The target is a bacterial YCII-related domain-containing protein, and the binder is an antibody Fv made of a heavy and a light variable domain.

Target sequence: MFIISLNYIKAIGEIEAHIDAHNDFLNKYYADRKFLISGRKNPRTGGIIIAQNATIEEIKEIIKEDPFHQYEVAEYEITEFLPTKFNADLKTILQAL

Starting design: VH: EVQLVESGGGVVQPGRSLRLSCAASGFTFSSYFMHWVRQAPGRGLEWVAVITRKGRTTHYVDSVKGRFTISRDNSKNTLYLQMNSLRAEDTAVYFCASEEIEDDYTKLYWGQGTLVTVSS VL: DIQMTQSPSSLSASVGDRVTITCRASQSVNKYLNWYQQKPGKAPNLLIFAASKLESGVPSRFSGSGSGTEFTLTISSLQPEDFAAYYCLQLYKYPFTFGQGTRLEIK

Residues are numbered sequentially along each chain, not by an antibody scheme. The site centers on a target loop, Ile9 to Ala11, and the helical residues that follow it, including Ile12, Gly13 and Glu16. It extends to strand residues Arg40 and Glu77 and their surroundings. All structures and binding outcomes here are computed, with no measured affinities behind them. Each round modifies the best design so far, called the parent.

## Round 1: light 92

The predicted result for light tyrosine 92 to glutamate is a setback. In the parent, this CDR-L3 tyrosine lies against target Gly13 and forms a backbone hydrogen bond with it. The variant cannot be placed reliably on the target. Losing the ring, or adding negative charge near target Glu16, may be responsible.

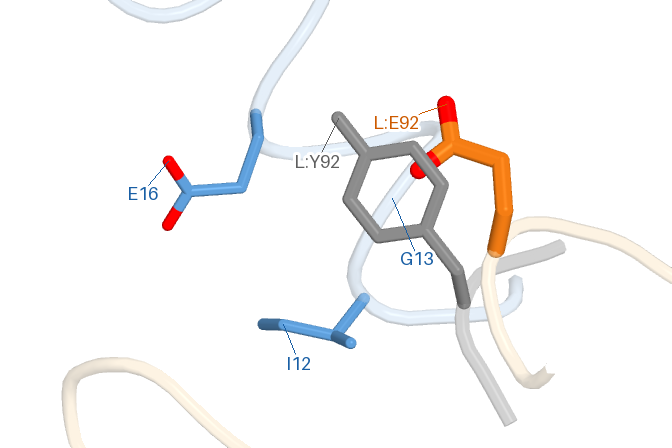
Light tyrosine 92 to glutamate near target Ile12, Gly13 and Glu16, with the old side chain gray, the new one orange and target residues blue. These views use one predicted model apiece and draw its polar contacts as dashes; the text counts only contacts that most of the models share.

## Round 2: heavy 53

For heavy arginine 53 to serine, predicted binding is flat. The CDR-H2 arginine only grazes target Asn7, Tyr8 and Thr45, and serine still brushes Thr45. Nearby contacts shift from target Ile9 and Lys10 toward Tyr8 and Pro43 with no evident net benefit, and the parent stays.

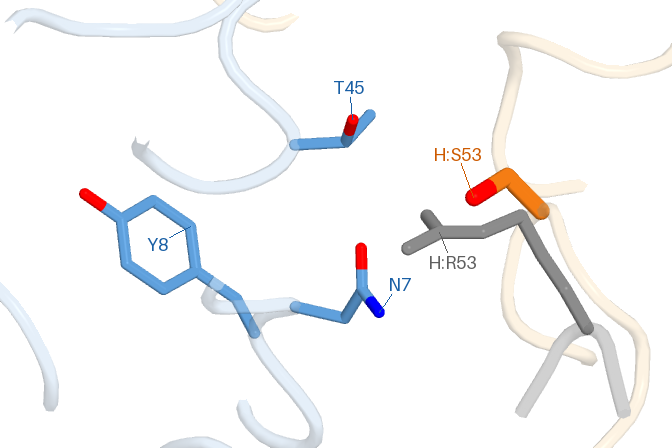
Heavy arginine 53 to serine, with target Asn7, Tyr8 and Thr45.

## Round 3: heavy 57

With heavy threonine 57 changed to tyrosine, computed affinity is higher than the parent's. Both residues contact target Ile9 from CDR-H2, but the ring plausibly covers that hydrophobic side chain better. CDR-H3 also engages further: heavy Ile101 meets target Pro43, heavy Asp103 bonds backbone to backbone with target Arg44, and heavy Asp104 forms a salt bridge with target Arg40. This variant becomes the parent.

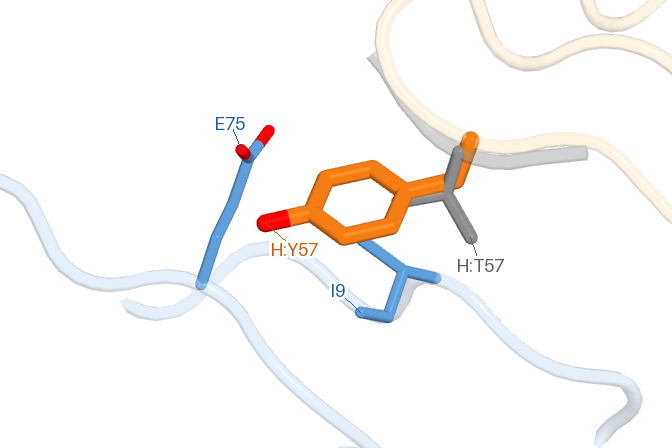
Heavy threonine 57 to tyrosine, with target Ile9 and Glu75.

## Round 4: light 96

The light phenylalanine 96 to leucine variant is predicted to perform worse than the parent. The CDR-L3 phenylalanine has only marginal contact with target Ala11, and leucine has no persistent contact. Hydrogen bonds to target Arg44 and the salt bridge to target Arg40 also disappear, suggesting that the ring supports neighboring binder loops.

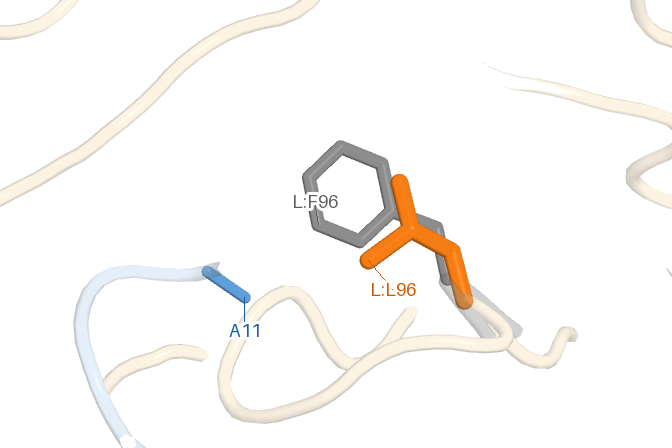
Light phenylalanine 96 to leucine, with target Ala11.

## Round 5: heavy 103 and light 92

Heavy aspartate 103 to glutamate, together with light tyrosine 92 to methionine, is a large predicted setback. In the parent, heavy Asp103 bonds to the backbone of target Arg44, while light Tyr92 rests on target Ile12 and Gly13 and hydrogen-bonds to Gly13 and Glu16. No dependable binding arrangement emerges for the variant, and this round cannot separate the two substitutions.

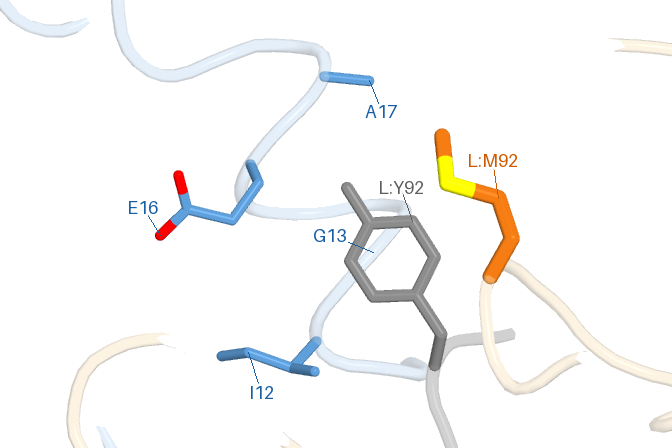
Light tyrosine 92 to methionine, with target Ile12, Gly13, Glu16 and Ala17.

## Round 6: heavy 103

For heavy aspartate 103 to glutamate alone, modelled binding is level with the parent, which is retained. The bond to target Arg44 survives, as suits a contact made through the backbone, although heavy His59 loses its hydrogen bond to target Ile9. The previous setback therefore probably arises from light Met92 or from the combination.

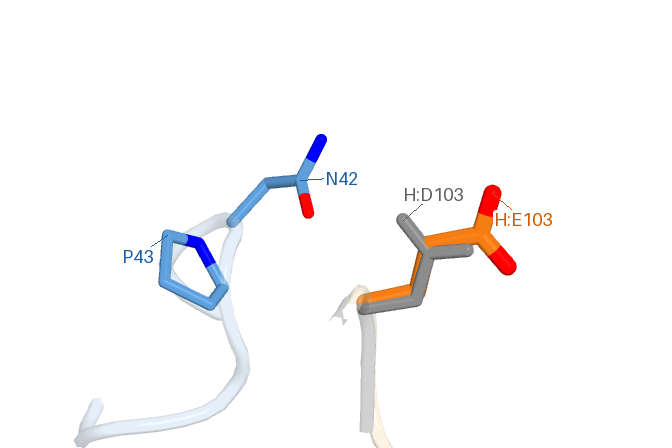
Heavy aspartate 103 to glutamate, with target Asn42 and Pro43.

## Round 7: light 32 and 92

Changing light tyrosine 32 to phenylalanine and light tyrosine 92 to methionine lowers predicted affinity. Phenylalanine keeps the CDR-L1 contact with target Ile12 but has no hydroxyl to bond with target Glu16 and Arg44. Methionine stays against target Gly13, loses Ile12 and Glu16, and moves its backbone bond to Glu14. The lost polar contacts are a likely cost, though neither substitution is isolated.

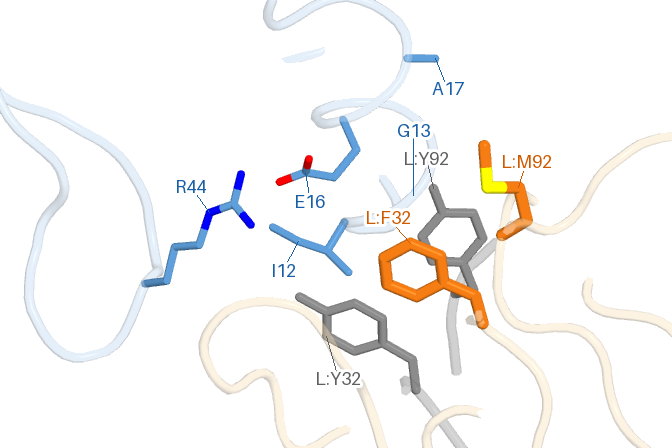
Light tyrosine 92 to methionine and light tyrosine 32 to phenylalanine, with target Ile12, Gly13, Glu16 and Arg44.

## Round 8: heavy 103 and 104

A variant taking both heavy aspartate 103 and heavy aspartate 104 to tyrosine is expected to perform worse than the parent. Heavy Tyr103 trades the backbone bond with target Arg44 for contact with Asn42. Heavy Tyr104 makes no lasting contact, giving up the salt bridge to target Arg40 and the contact with Arg44. This basic patch appears to suit carboxylates better than bulky neutral rings.

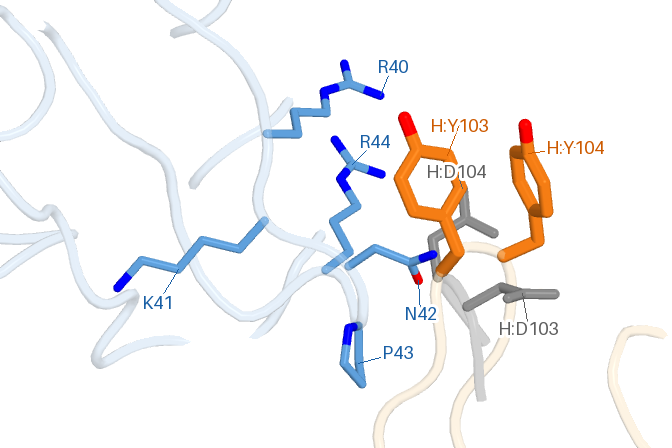
Heavy aspartates 103 and 104 to tyrosine, with target Arg40, Asn42, Pro43 and Arg44.

## Round 9: heavy 33

Heavy phenylalanine 33 to leucine amounts to a predicted setback. The CDR-H1 ring lightly touches target Tyr8 and Ile9, whereas leucine holds neither. The salt bridge from heavy Asp104 to target Arg40 is also lost, so the ring may help seat the heavy chain.

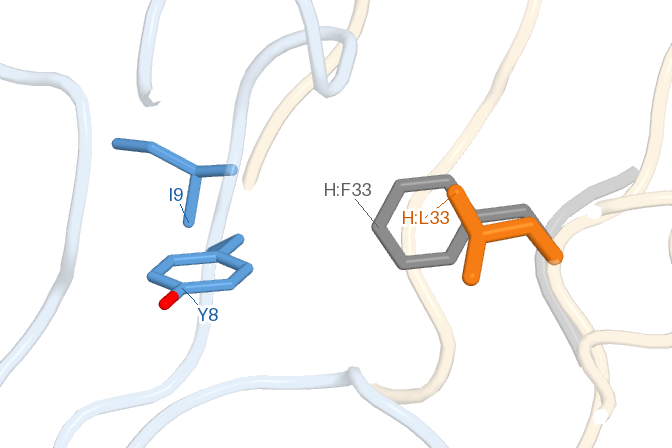
Heavy phenylalanine 33 to leucine, with target Tyr8 and Ile9.

## Round 10: heavy 57 and light 30

For heavy tyrosine 57 to leucine with light asparagine 30 to glycine, predicted binding is down. Leucine still meets target Ile9, while glycine gives up a faint contact with target Glu16. CDR-H2 gains contacts with target Tyr8 and Glu75, but heavy His59 loses its bond to Ile9. These mixed changes do not clearly explain the decline.

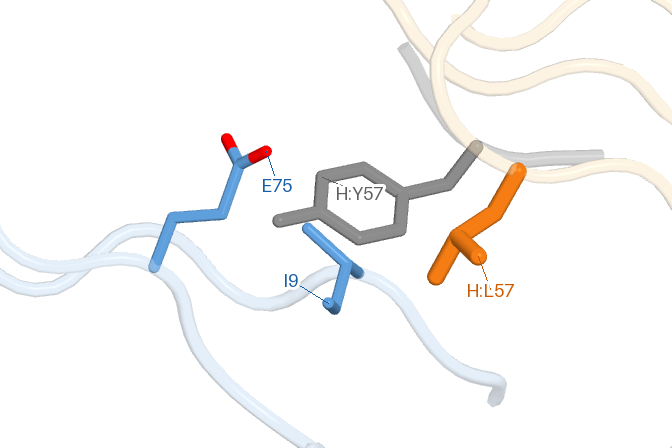
Heavy tyrosine 57 to leucine, with target Ile9 and Glu75.

## Round 11: light 93 and 94

With light lysine 93 changed to leucine and light tyrosine 94 to phenylalanine, computed affinity is higher. Leucine keeps the contact with target Gly13 and adds Glu14, and phenylalanine lies against target Lys10 and Ala11 as tyrosine does. Heavy His59 loses its contacts with target Ile9 and Lys10. A less polar CDR-L3 surface may fit this stretch better, though the credit cannot be divided. Both substitutions carry forward.

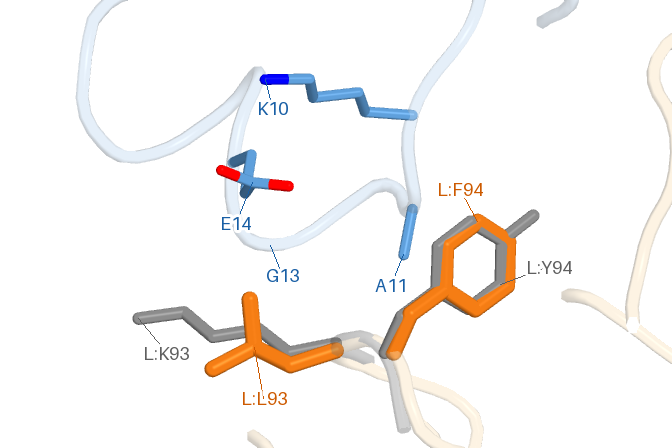
Light lysine 93 to leucine and light tyrosine 94 to phenylalanine, with target Lys10, Ala11, Gly13 and Glu14.

## Round 12: light 32

The light tyrosine 32 to leucine variant is predicted to perform far worse than the parent. Leucine retains contact with target Ile12 but cannot hydrogen-bond to Glu16 or Arg44, and light Tyr92 also loses Ile12. As round 7 suggests, hydrophobic contact alone seems insufficient where tyrosine links the target's helix to its Arg44 loop.

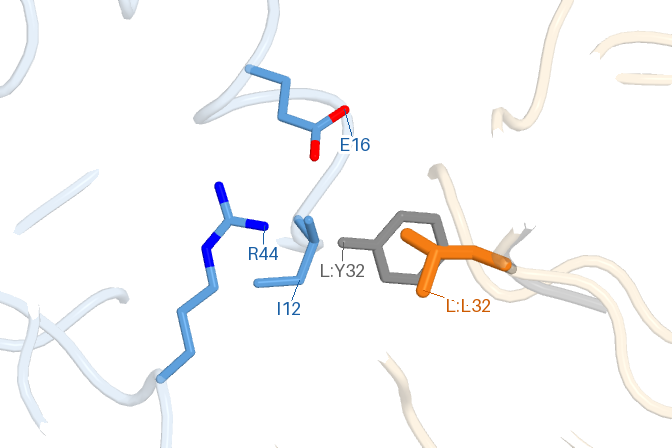
Light tyrosine 32 to leucine, with target Ile12, Glu16 and Arg44.

## Round 13: heavy 54

Heavy lysine 54 to arginine is a neutral change in the predictions. Lysine forms a salt bridge with target Glu77, and arginine forms one with Glu75 instead. Either cation appears to suit this acidic strand, and the parent keeps lysine.

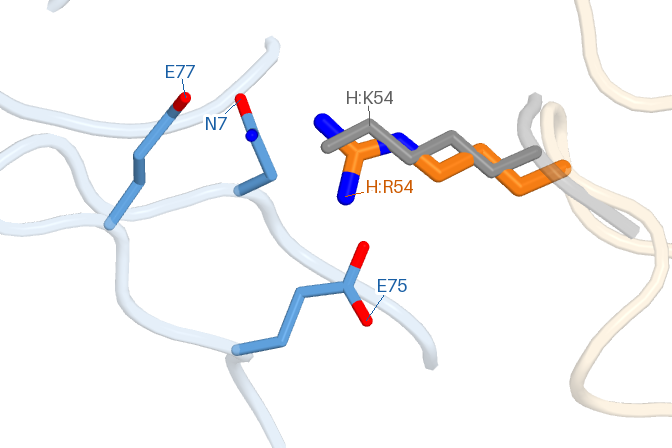
Heavy lysine 54 to arginine, with target Asn7, Glu75 and Glu77.

## Round 14: heavy 57 and light 94

For heavy tyrosine 57 to isoleucine with light phenylalanine 94 to isoleucine, predicted binding is sharply down. The parent's rings lie against target Ile9 and against Lys10 and Ala11, respectively. The variant's position on the target is uncertain. Branched side chains may cover this loop poorly, but either substitution could be the cause.

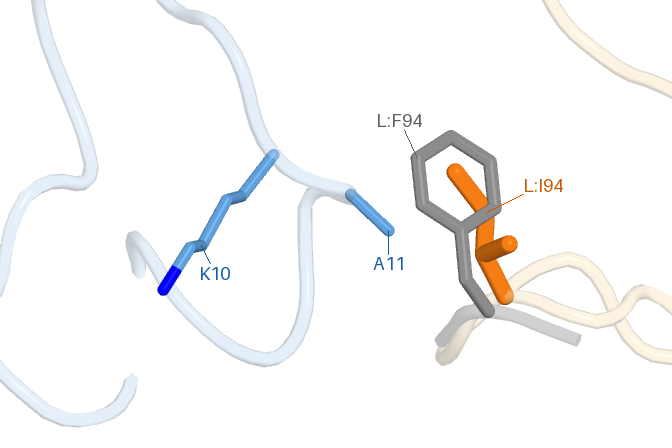
Light phenylalanine 94 to isoleucine, with target Lys10 and Ala11.

## Round 15: light 93

With light leucine 93 changed to threonine, expected affinity is lower. Leucine sits against target Gly13 and Glu14, while threonine only skims Ala11 and Gly13. Heavy Asp104 also loses its hold on target Arg40 and Arg44. The shorter, more polar side chain probably covers too little of the helix.

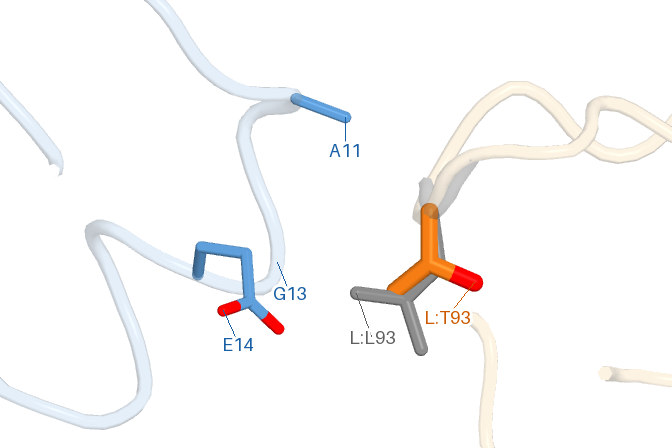
Light leucine 93 to threonine, with target Ala11, Gly13 and Glu14.

## Round 16: heavy 57 and light 92

The variant combining heavy tyrosine 57 to leucine with light tyrosine 92 to isoleucine is predicted to perform far worse. It removes the rings that meet target Ile9 and target Ile12, Gly13 and Glu16, and its complex cannot be modelled with confidence. Each position has featured in earlier setbacks, so both may contribute.

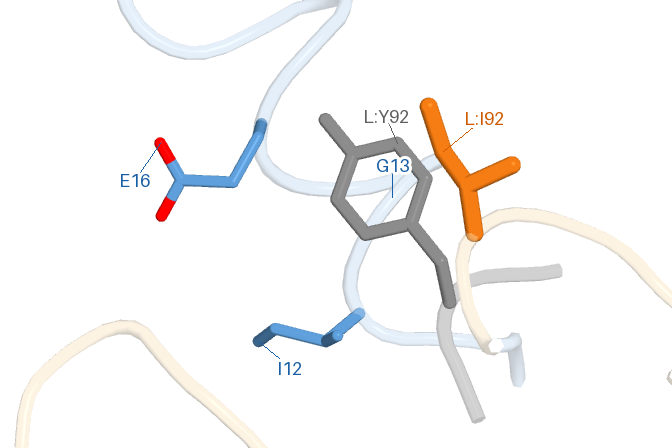
Light tyrosine 92 to isoleucine, with target Ile12, Gly13 and Glu16.

## Round 17: heavy 52 and 106, light 30

Heavy threonine 52 to serine, heavy threonine 106 to asparagine and light asparagine 30 to serine together give a large predicted improvement. Heavy Ser52 keeps the contact with target Ile9, heavy 106 has no stable target contact before or after, and light Ser30 drops a marginal one with target Glu16.

Elsewhere, heavy Arg56 gains contact with target Glu75, and heavy Tyr57 with target Lys10. The smaller serine may let CDR-H2 settle closer, but the contacts do not fully explain the gain or assign it to one substitution. All three enter the parent.

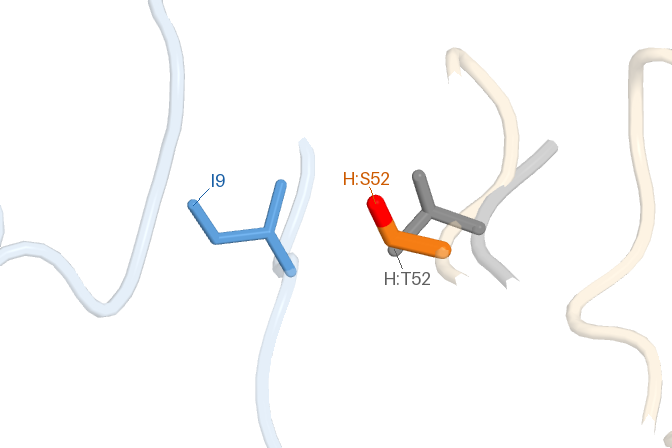
Heavy threonine 52 to serine, with target Ile9.

## Round 18: heavy 33 and 103, light 93

For heavy phenylalanine 33 to leucine, heavy aspartate 103 to glutamate and light leucine 93 to lysine together, predicted binding falls steeply. Heavy Leu33 loses target Ile9 and Lys10, heavy Glu103 loses the backbone bond with target Arg44, and light Lys93 keeps target Glu14 but not Gly13. Light Tyr92 also loses target Ile12 and Glu16. Heavy Leu33 is unfavorable alone in an earlier parent, making it a plausible contributor.

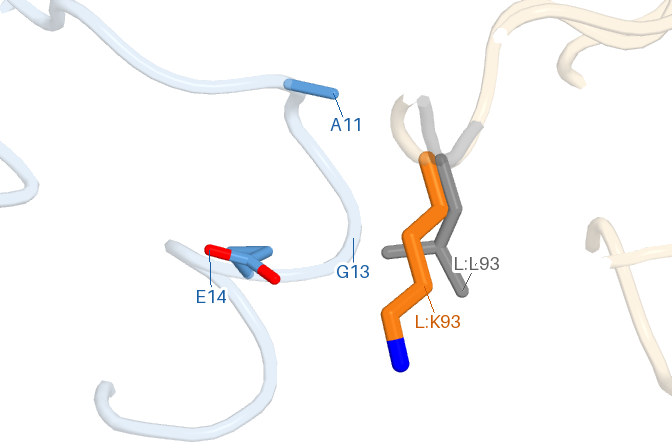
Light leucine 93 to lysine, with target Ala11, Gly13 and Glu14.

## Final design and target preferences

The best design overall is that of round 17, predicted to bind far better than the start through a confidently modelled interface. It carries heavy Ser52, Tyr57 and Asn106, and light Ser30, Leu93 and Phe94.

Final design: VH: EVQLVESGGGVVQPGRSLRLSCAASGFTFSSYFMHWVRQAPGRGLEWVAVISRKGRYTHYVDSVKGRFTISRDNSKNTLYLQMNSLRAEDTAVYFCASEEIEDDYNKLYWGQGTLVTVSS VL: DIQMTQSPSSLSASVGDRVTITCRASQSVSKYLNWYQQKPGKAPNLLIFAASKLESGVPSRFSGSGSGTEFTLTISSLQPEDFAAYYCLQLYLFPFTFGQGTRLEIK

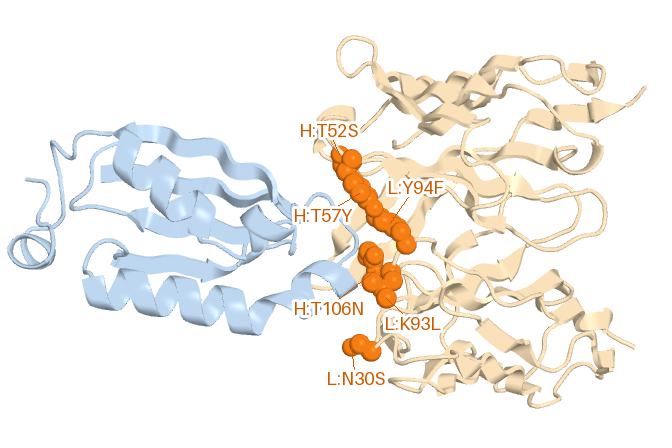
The final complex, with the target pale blue, the binder pale orange and side chains that differ from the start as orange spheres.

The predictions favor aromatic coverage of the target's Ile9 to Ala11 loop by heavy Phe33, heavy Tyr57 and light Phe94, with heavy Ser52 alongside and light Phe96 in apparent support. At the helix, they favor tyrosines at light 32 and 92, which combine contact with target Ile12 and hydrogen bonds to Glu16. Light Leu93 covers target Gly13 and Glu14 beside them.

The flanks favor complementary charge. Heavy Asp104 pairs with target Arg40, next to the contacts of heavy Ile101 and Asp103 with Arg44, while heavy Lys54 and Arg56 pair with target Glu77 and Glu75. Arginine at heavy 54, serine at heavy 53 and glutamate at heavy 103 are each tolerated alone, without benefit.

The predictions argue against replacing the interface rings with aliphatic side chains, removing the hydrogen bonds of the light-chain tyrosines, placing glutamate at light 92 or threonine at light 93, and exchanging the CDR-H3 aspartate pair for tyrosines.